Engineer: The target is an ABM domain-containing protein from Comamonadaceae: MRAVMVRYRVKPEMAAENERLVRAVYAELQAVKPAGLSYQTHKLADGVSFVHVAMYGDGVLESPLPGLTAFKAFTADIKARCDELPVTQELQPIGFFSSLS

The starting nanobody, numbered sequentially: QVQLVESGGGSVQAGGSLRLSCAASGYTSRIRAMGWFRQAPGKEREGVAALSTGSGNPYYADSVKGRFTVSLDNAKNTVYLQMNSLKPEDTALYYCAAQGYVAWGFLEEVFYKYWGQGTQVTVSA

Folding the sequences together gives this model.
């Protein structure tokens, strides 16, 4: 299992647009339900910084995210939305727990 | 800690072909995507073609679809760009690039961590 984090900060006037684009990704994920992916996005308290965490099960050679129409729209022109460009970091998974409410 | 070296640039007449190569060396086990970008004089750098190193799935800019083919030799960590039916508007400095931990936005330069020095392609009318 592998994990990655992507963090960036958008221009204040682009925060609503960035969130709209991300919400469209999650709508598509709910329809497609790709296997072997755990994915979450958080907006930080400053209202303009975003963190994405993706985890991939063993044997998942390629992320399903780039194949989604909404993800292509989200990543298109992301440079123009940002005050701080995306920084990617590999994570070592040390624990995972989730329960539905 | 990853070096990218391009080769194969040069001058050709319109309608001609060139094949670019880019060899990756160093800490290459974390490369998730490799691709080609280009910058013409006075223009912004743009994505041309890229692929996932996992699945090999290619991605192309609309301006080059049907004319350019990207491919990967995983054993050599080398990506190729076959450029056919070249036009004067393809004249540019061509860069090889690689994404480290992610394969996001294959034609979006902001996700590429490692860059080569560039190789010139000139297409005369």
């Amino acid at each position: 299992m592998r994990a990655v984090m992507v963090r960036y900060r958008v221009k204040p006037e682009m925060a609503a647009e960035n969130e709209r684009l991300v919400r469209a990704v999650y709508a598509e994920l709910q329809a497609v339900k790709p296997a072997g992916l755990s994915y979450q996005t958080h907006k930080l308290a400053d209202g303009v910084s975003f963190v994405h965490v993706a985890m991939y099960g063993d044997g998942v050679l390629e992320s399903p995210l780039p194949g989604l129409t909404a993800f292509k729209a989200f990543t298109a022109d992301i440079k123009a939305r940002c005050d701080e460009l995306p920084v990617t970091q590999e994570l070592q998974p040390i624990g995972f727990f989730s329960s539905l409410s | 800690q990853v070096q990218l070296v391009e080769s194969g640039g040069g001058s050709v007449q319109a309608g001609g072909s060139l094949r670019l190569s880019c060899a990756a060396s160093g800490y290459t086990s974390r490369i998730r995507a490799m691709g080609w970008f280009r910058q013409a004089p006075g223009k912004e750098r743009e994505g041309v073609a890229a692929l996932s190193t996992g699945s090999g799935n290619p991605y192309y800019a609309d301006s080059v679809k049907g004319r350019f083919t990207v491919s990967l030799d995983n054993a050599k960590n080398t990506v190729y760009l076959q450029m056919n039916s070249l036009k004067p508007e393809d004249t540019a400095l061509y860069y090889c690039a690689a994404q480290g931990y992610v394969a996001w936005g294959f034609l979006e330069e902001v996700f590429y961590k490692y860059w080569g020095q560039g190789t010139q392609v000139t297409v005369s009318a």

Analyst: All structures and outcomes here are computed, not measured.

Engineer: Do S52R and S55G in CDR2, with V110I in CDR3, strengthen or weaken the predicted complex?

Analyst: They weaken it greatly. Both serines hydrogen-bond to target E62 in the starting design, while V110 rests against target K79, L85 and P86. The variant has no reliable pose, so its contacts can't explain the drop. The starting design remains the current lead.

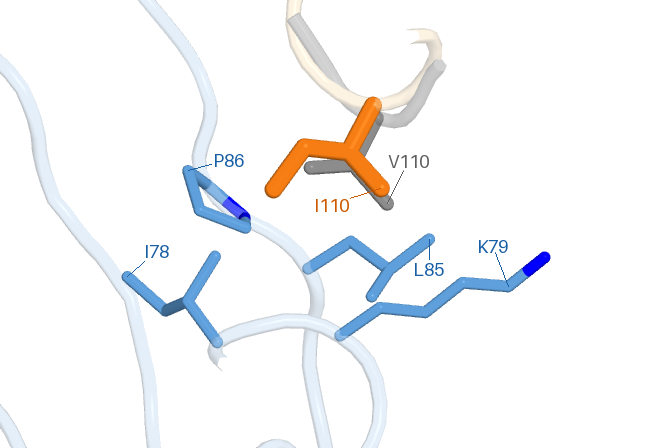
V110I near target K79, L85 and P86, with the old side chain gray, the new one orange and target residues blue. Each close-up shows one of several predicted models, with close polar atoms joined by dashes; only those that persist from model to model count as bonds in the text.

Engineer: How do Y101L, V102D and G105N in CDR3 affect the predicted favourability of binding?

Analyst: It goes up, and this becomes the current lead. V102 lay against target V4 and T88; aspartate instead forms a salt bridge with R2 and a hydrogen bond to the S63 backbone. L101 keeps tyrosine's contacts with target Q89 and E90 and adds T88. N105 hydrogen-bonds to target T75, which glycine only grazed. Any of these could contribute.

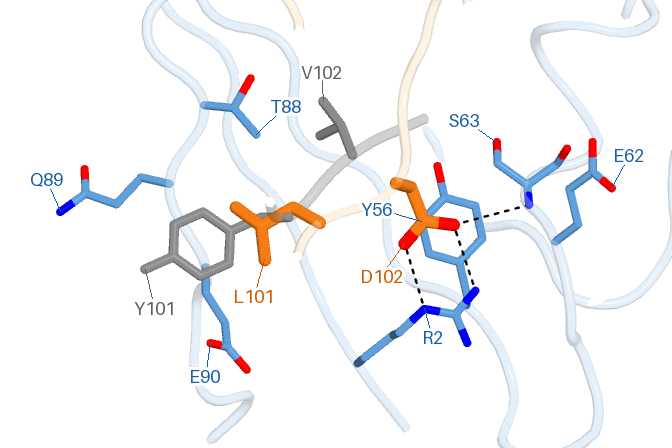
Y101L and V102D with target R2, S63 and T88 to E90.

Engineer: Is the version with D102N, E109P and V110N in CDR3 a better predicted binder than the current lead?

Analyst: No, it's far poorer. Positions 102 and 109 lose their salt bridges to target R2 and K79, and polar N110 holds only L85. Binder E44 picks up K79, apparently without making up the loss.

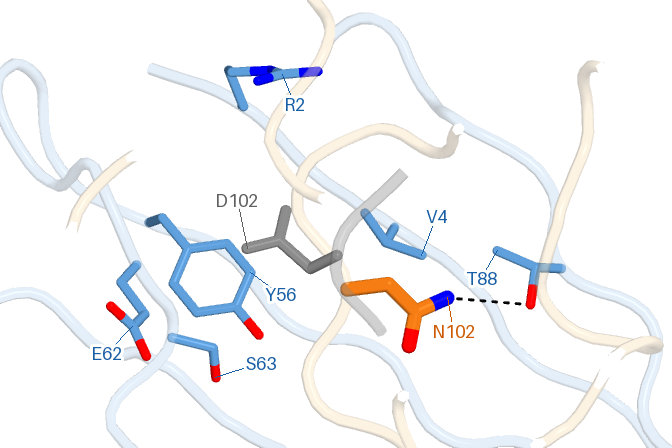
D102N near target R2, Y56 and S63.

Engineer: Stronger or weaker with R32E in CDR1, N57T in CDR2 and F106M in CDR3?

Analyst: Much weaker, as modelled. E32 turns a like-charge pairing with target R2 into a salt bridge, but gives up arginine's hydrogen bond to the L61 backbone. T57 loses the hydrogen bond to target E62, and M106 leaves phenylalanine's place against E62 and P66. Those losses probably outweigh the better charge match.

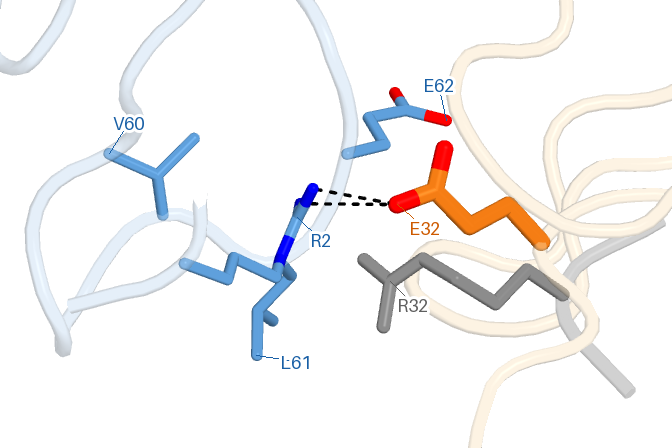
R32E beside target R2 and L61.

Engineer: Up, down or flat after G54D and Y59G around CDR2, plus E108R in CDR3?

Analyst: Predicted binding is far down. In the current lead, G54 grazes target L61, Y59 hydrogen-bonds to E62 and E108 touches A76. Removing the tyrosine and adding an acid near E62 could both hurt, but without a dependable pose that is conjecture.

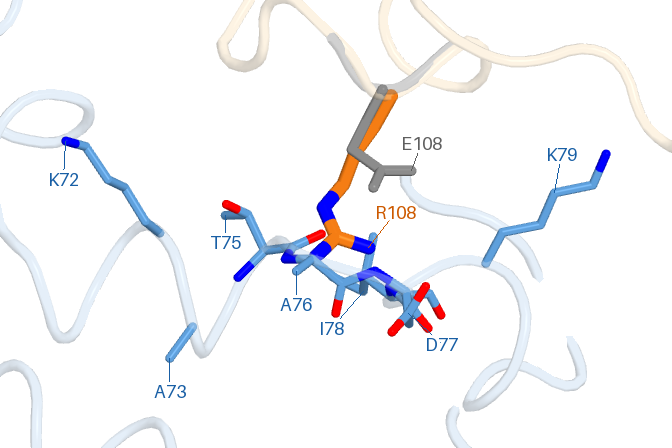
E108R laid onto the earlier design's pose, near target A76, D77 and K79.

Engineer: Do G54R in CDR2, with A103V and E109D in CDR3, strengthen or weaken the complex?

Analyst: They strengthen it in the prediction, and all carry forward. The shorter D109 keeps the salt bridge to target K79. R54 only brushes target L61 and E62, and V103, like alanine, only brushes P66. Binder W104 gains target Y8 and I78, while CDR2 loses some hold on E62. The contacts don't clearly explain the gain.

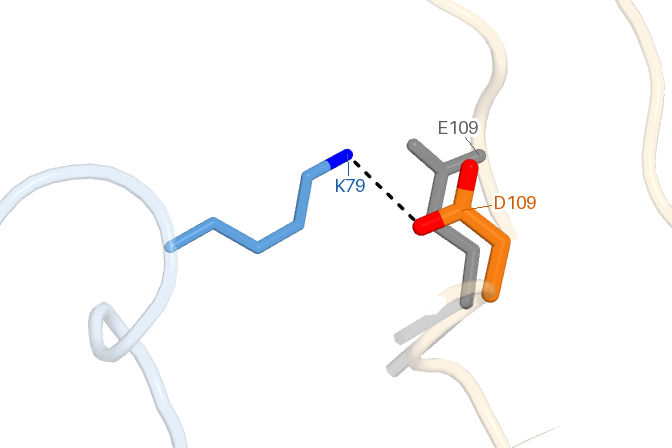
E109D with target K79.

Engineer: What do S55G in CDR2, and L101D and V103G in CDR3, do to predicted favourability?

Analyst: It falls sharply. G55 has no hydroxyl to bond with target E62. D101 hydrogen-bonds to the target E90 backbone, but loses leucine's contact with V4 and puts acid beside acid. G103 still skims target P66, though extra glycines may loosen the loops.

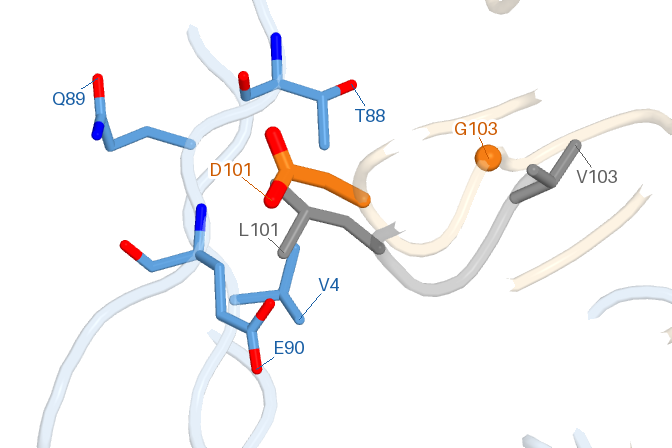
L101D and V103G with target V4 and T88 to E90.

Engineer: Would L101F, W104Y and F111M in CDR3 make a better binder?

Analyst: No, a far poorer one is predicted. F101 keeps leucine's partners. W104 fills a largely hydrophobic pocket including target V6, Y8, H52, F71 and F74; of these, the smaller tyrosine keeps V6 and F71. M111 loses phenylalanine's packing against target I78 and P86. Reduced nonpolar burial is a likely cause.

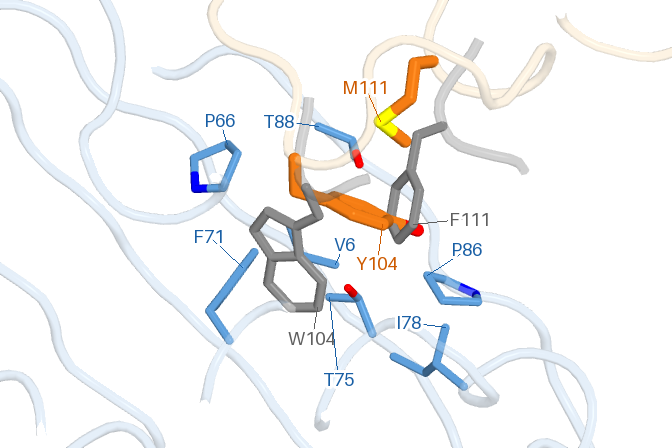
W104Y and F111M among target V6, F71, I78 and P86.

Engineer: Is binding stronger or weaker with S55T in CDR2, plus F106Y and Y112W in CDR3?

Analyst: Stronger, by prediction, making this the current lead. T55 keeps serine's hydrogen bond to target E62 and adds packing against L61 and E62. Y106 stays on target P66 while its new hydroxyl reaches E62. Binder N57 and Y59 also bond to E62, though S52 stops doing so. This richer network may explain the gain; position 112 makes no lasting contact either way.

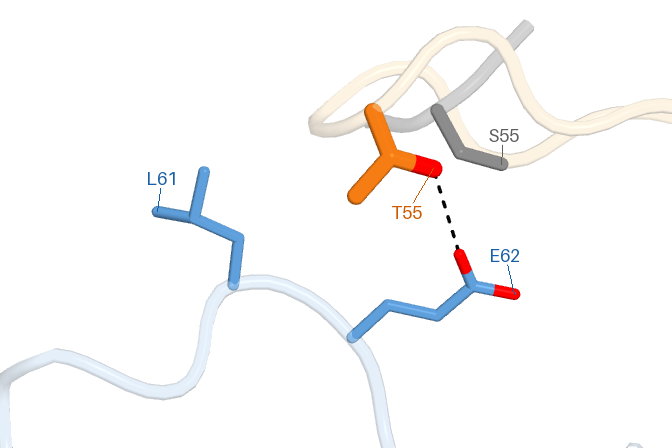
S55T with target L61 and E62.

Engineer: W104F, V110A and F111L in CDR3: up, down or flat?

Analyst: Far down, as computed. F104 stays in the pocket but loses target Y39, H52 and the hydrogen bond to Y56, having no ring NH to donate. A110 no longer reaches target L85 or P86, and L111 trades T75 and I78 for P86. These smaller side chains seem to underfill the site.

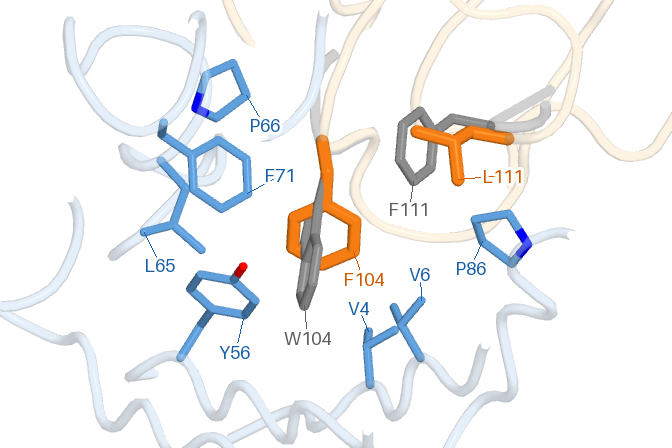
W104F and F111L near target V6, Y56, F71 and P86.

Engineer: Do L101I, D102S and N105D in CDR3 strengthen or weaken the predicted complex?

Analyst: They weaken it. S102 replaces the salt bridge to target R2 with a hydrogen bond and loses S63, while I101 loses Q89. D105 preserves asparagine's bond to target T75, so the other swaps are likelier causes.

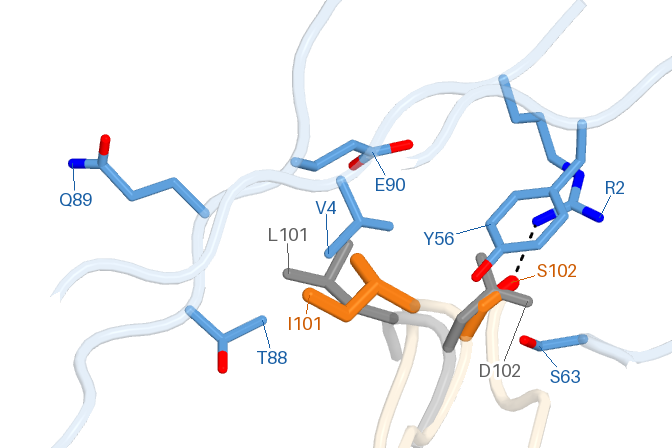
D102S and L101I with target R2, Y56 and T88 to E90.

Engineer: How does favourability respond to S52R in CDR2, with W104D and N105Q in CDR3?

Analyst: The prediction drops steeply. R52 turns serine's simple contact with target E62 into a salt bridge. But D104 retains only target F71 from tryptophan's pocket, and Q105 loses the hydrogen bond to T75. A small, charged side chain probably suits that greasy pocket poorly.

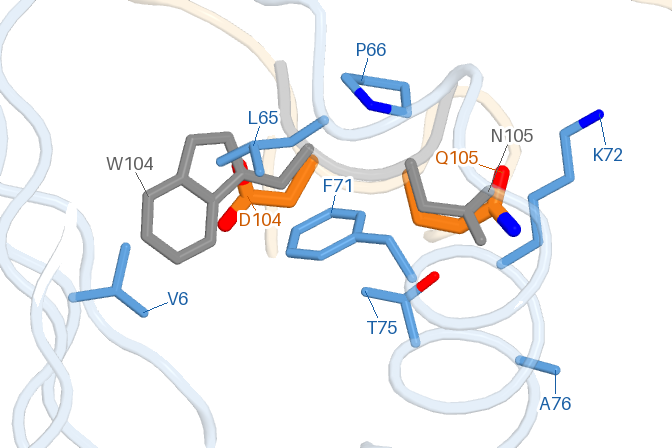
W104D and N105Q near target V6, F71 and T75.

Engineer: Are D102N, V103A and D109S in CDR3 predicted to improve on the current lead?

Analyst: No, that design is much poorer. Neutral N102 and S109 lose the salt bridges to target R2 and K79, and binder W104 shifts, dropping its bond to Y56. A103 grazes target P66 as valine does, so I suspect the missing charges.

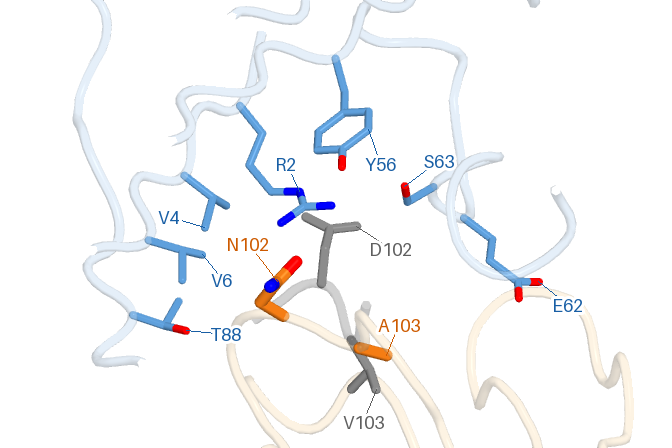
D102N and V103A near target R2, V4 and T88.

Engineer: Stronger or weaker with T55I in CDR2, and D102N and Y106H in CDR3?

Analyst: Far weaker in the model. I55 and H106 keep their packing, but neither hydrogen-bonds to target E62. N102 reaches target R2 with a hydrogen bond rather than a salt bridge, and binder W104 again loses Y56. Preserving shape alone appears insufficient.

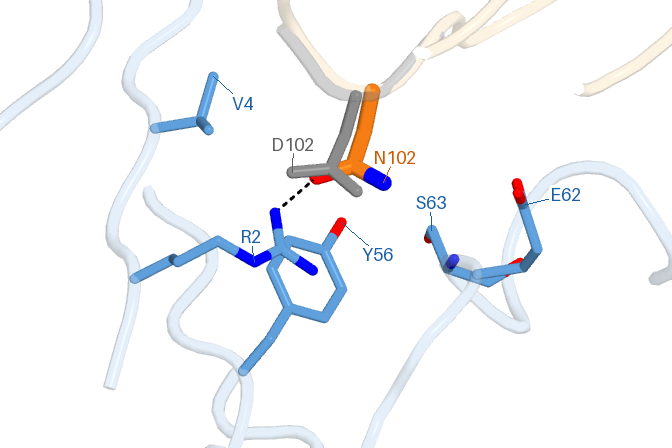
D102N with target R2, Y56 and S63.

Engineer: Up, down or flat for R32E in CDR1, with E108Q and V110P in CDR3?

Analyst: Predicted binding goes far down. E32 pairs with target R2 while binder D102 loses that salt bridge, suggesting the acids compete. Q108 removes a like-charge pairing with target D77 and bonds to the T75 and A76 backbone instead. P110 keeps target L85 but loses K79 and P86.

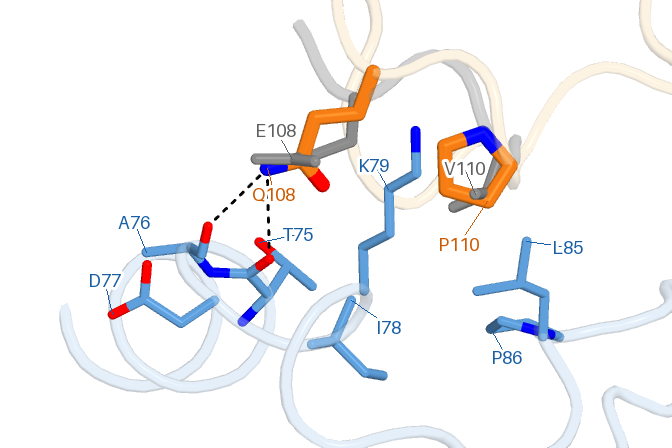
V110P and E108Q near target T75, A76, L85 and P86.

Engineer: Do R32A in CDR1, with S52K and R54I in CDR2, strengthen or weaken the complex?

Analyst: They're predicted to weaken it. A32 ends the like-charge pairing with target R2, but also the hydrogen bond to the L61 backbone. K52 still touches target E62 yet brings its own positive charge near R2. I54 lies against target L61 as arginine does. The repulsion may simply have moved.

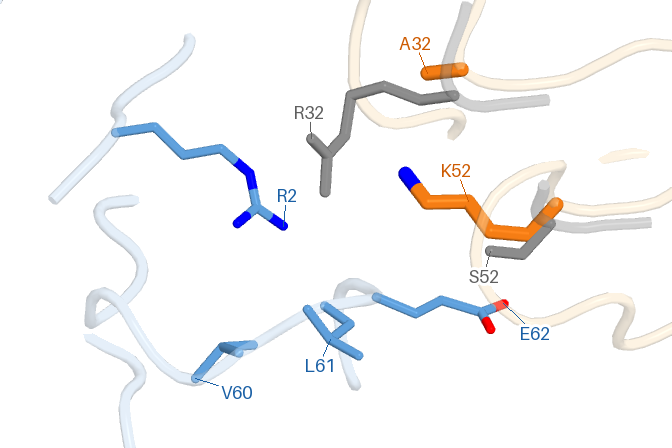
R32A and S52K near target R2, L61 and E62.

Engineer: And predicted favourability with S52A in CDR2, plus G100N and E108D in CDR3?

Analyst: Essentially unaffected, so the current lead stays. A52 touches target E62 as serine does, and position 100 remains out of steady contact. D108 exchanges a bond to the target D77 backbone for a salt bridge with K79, without net benefit for the design.

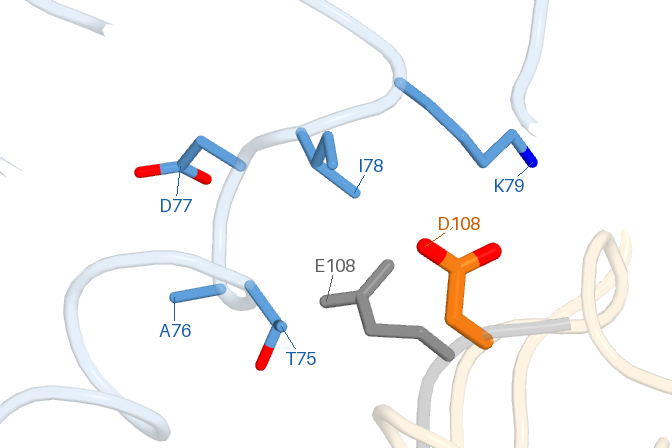
E108D near target D77 and K79.

Engineer: Which design is best overall?

Analyst: The one carrying G54R, S55T, Y101L, V102D, A103V, G105N, F106Y, E109D and Y112W. It has a confidently modelled interface and is predicted to bind far better than the start: QVQLVESGGGSVQAGGSLRLSCAASGYTSRIRAMGWFRQAPGKEREGVAALSTRTGNPYYADSVKGRFTVSLDNAKNTVYLQMNSLKPEDTALYYCAAQGLDVWNYLEDVFWKYWGQGTQVTVSA

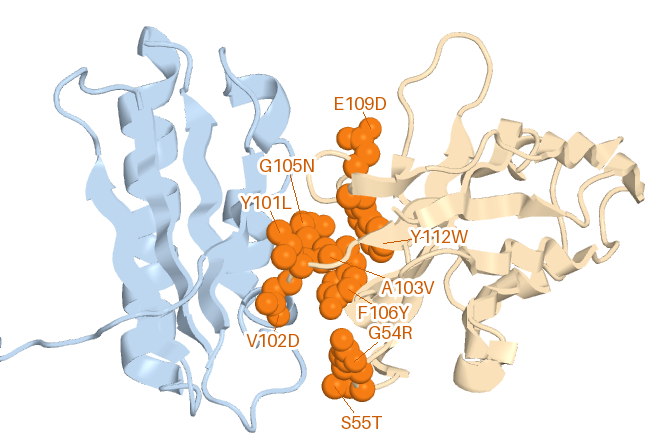
The final complex, target pale blue and binder pale orange, with side chains changed from the start as orange spheres.

Engineer: What does this target want from a binder?

Analyst: The predictions favor tryptophan at binder 104, filling the pocket around target V6, H52 and F71. They favor acids at 102 and 109 for target R2 and K79, and hydrogen-bond donors at 55, 57, 59 and 106 around E62. Binder N105 suits target T75, while L101, V110 and F111 supply nonpolar packing. R32 is worth keeping despite its charge, perhaps for its bond to the target L61 backbone.

They disfavor shrinking 104, neutralising 102 or 109, stripping donors from around E62, and putting long basic side chains at 52. Because the swaps come in groups, each single-position preference remains an inference.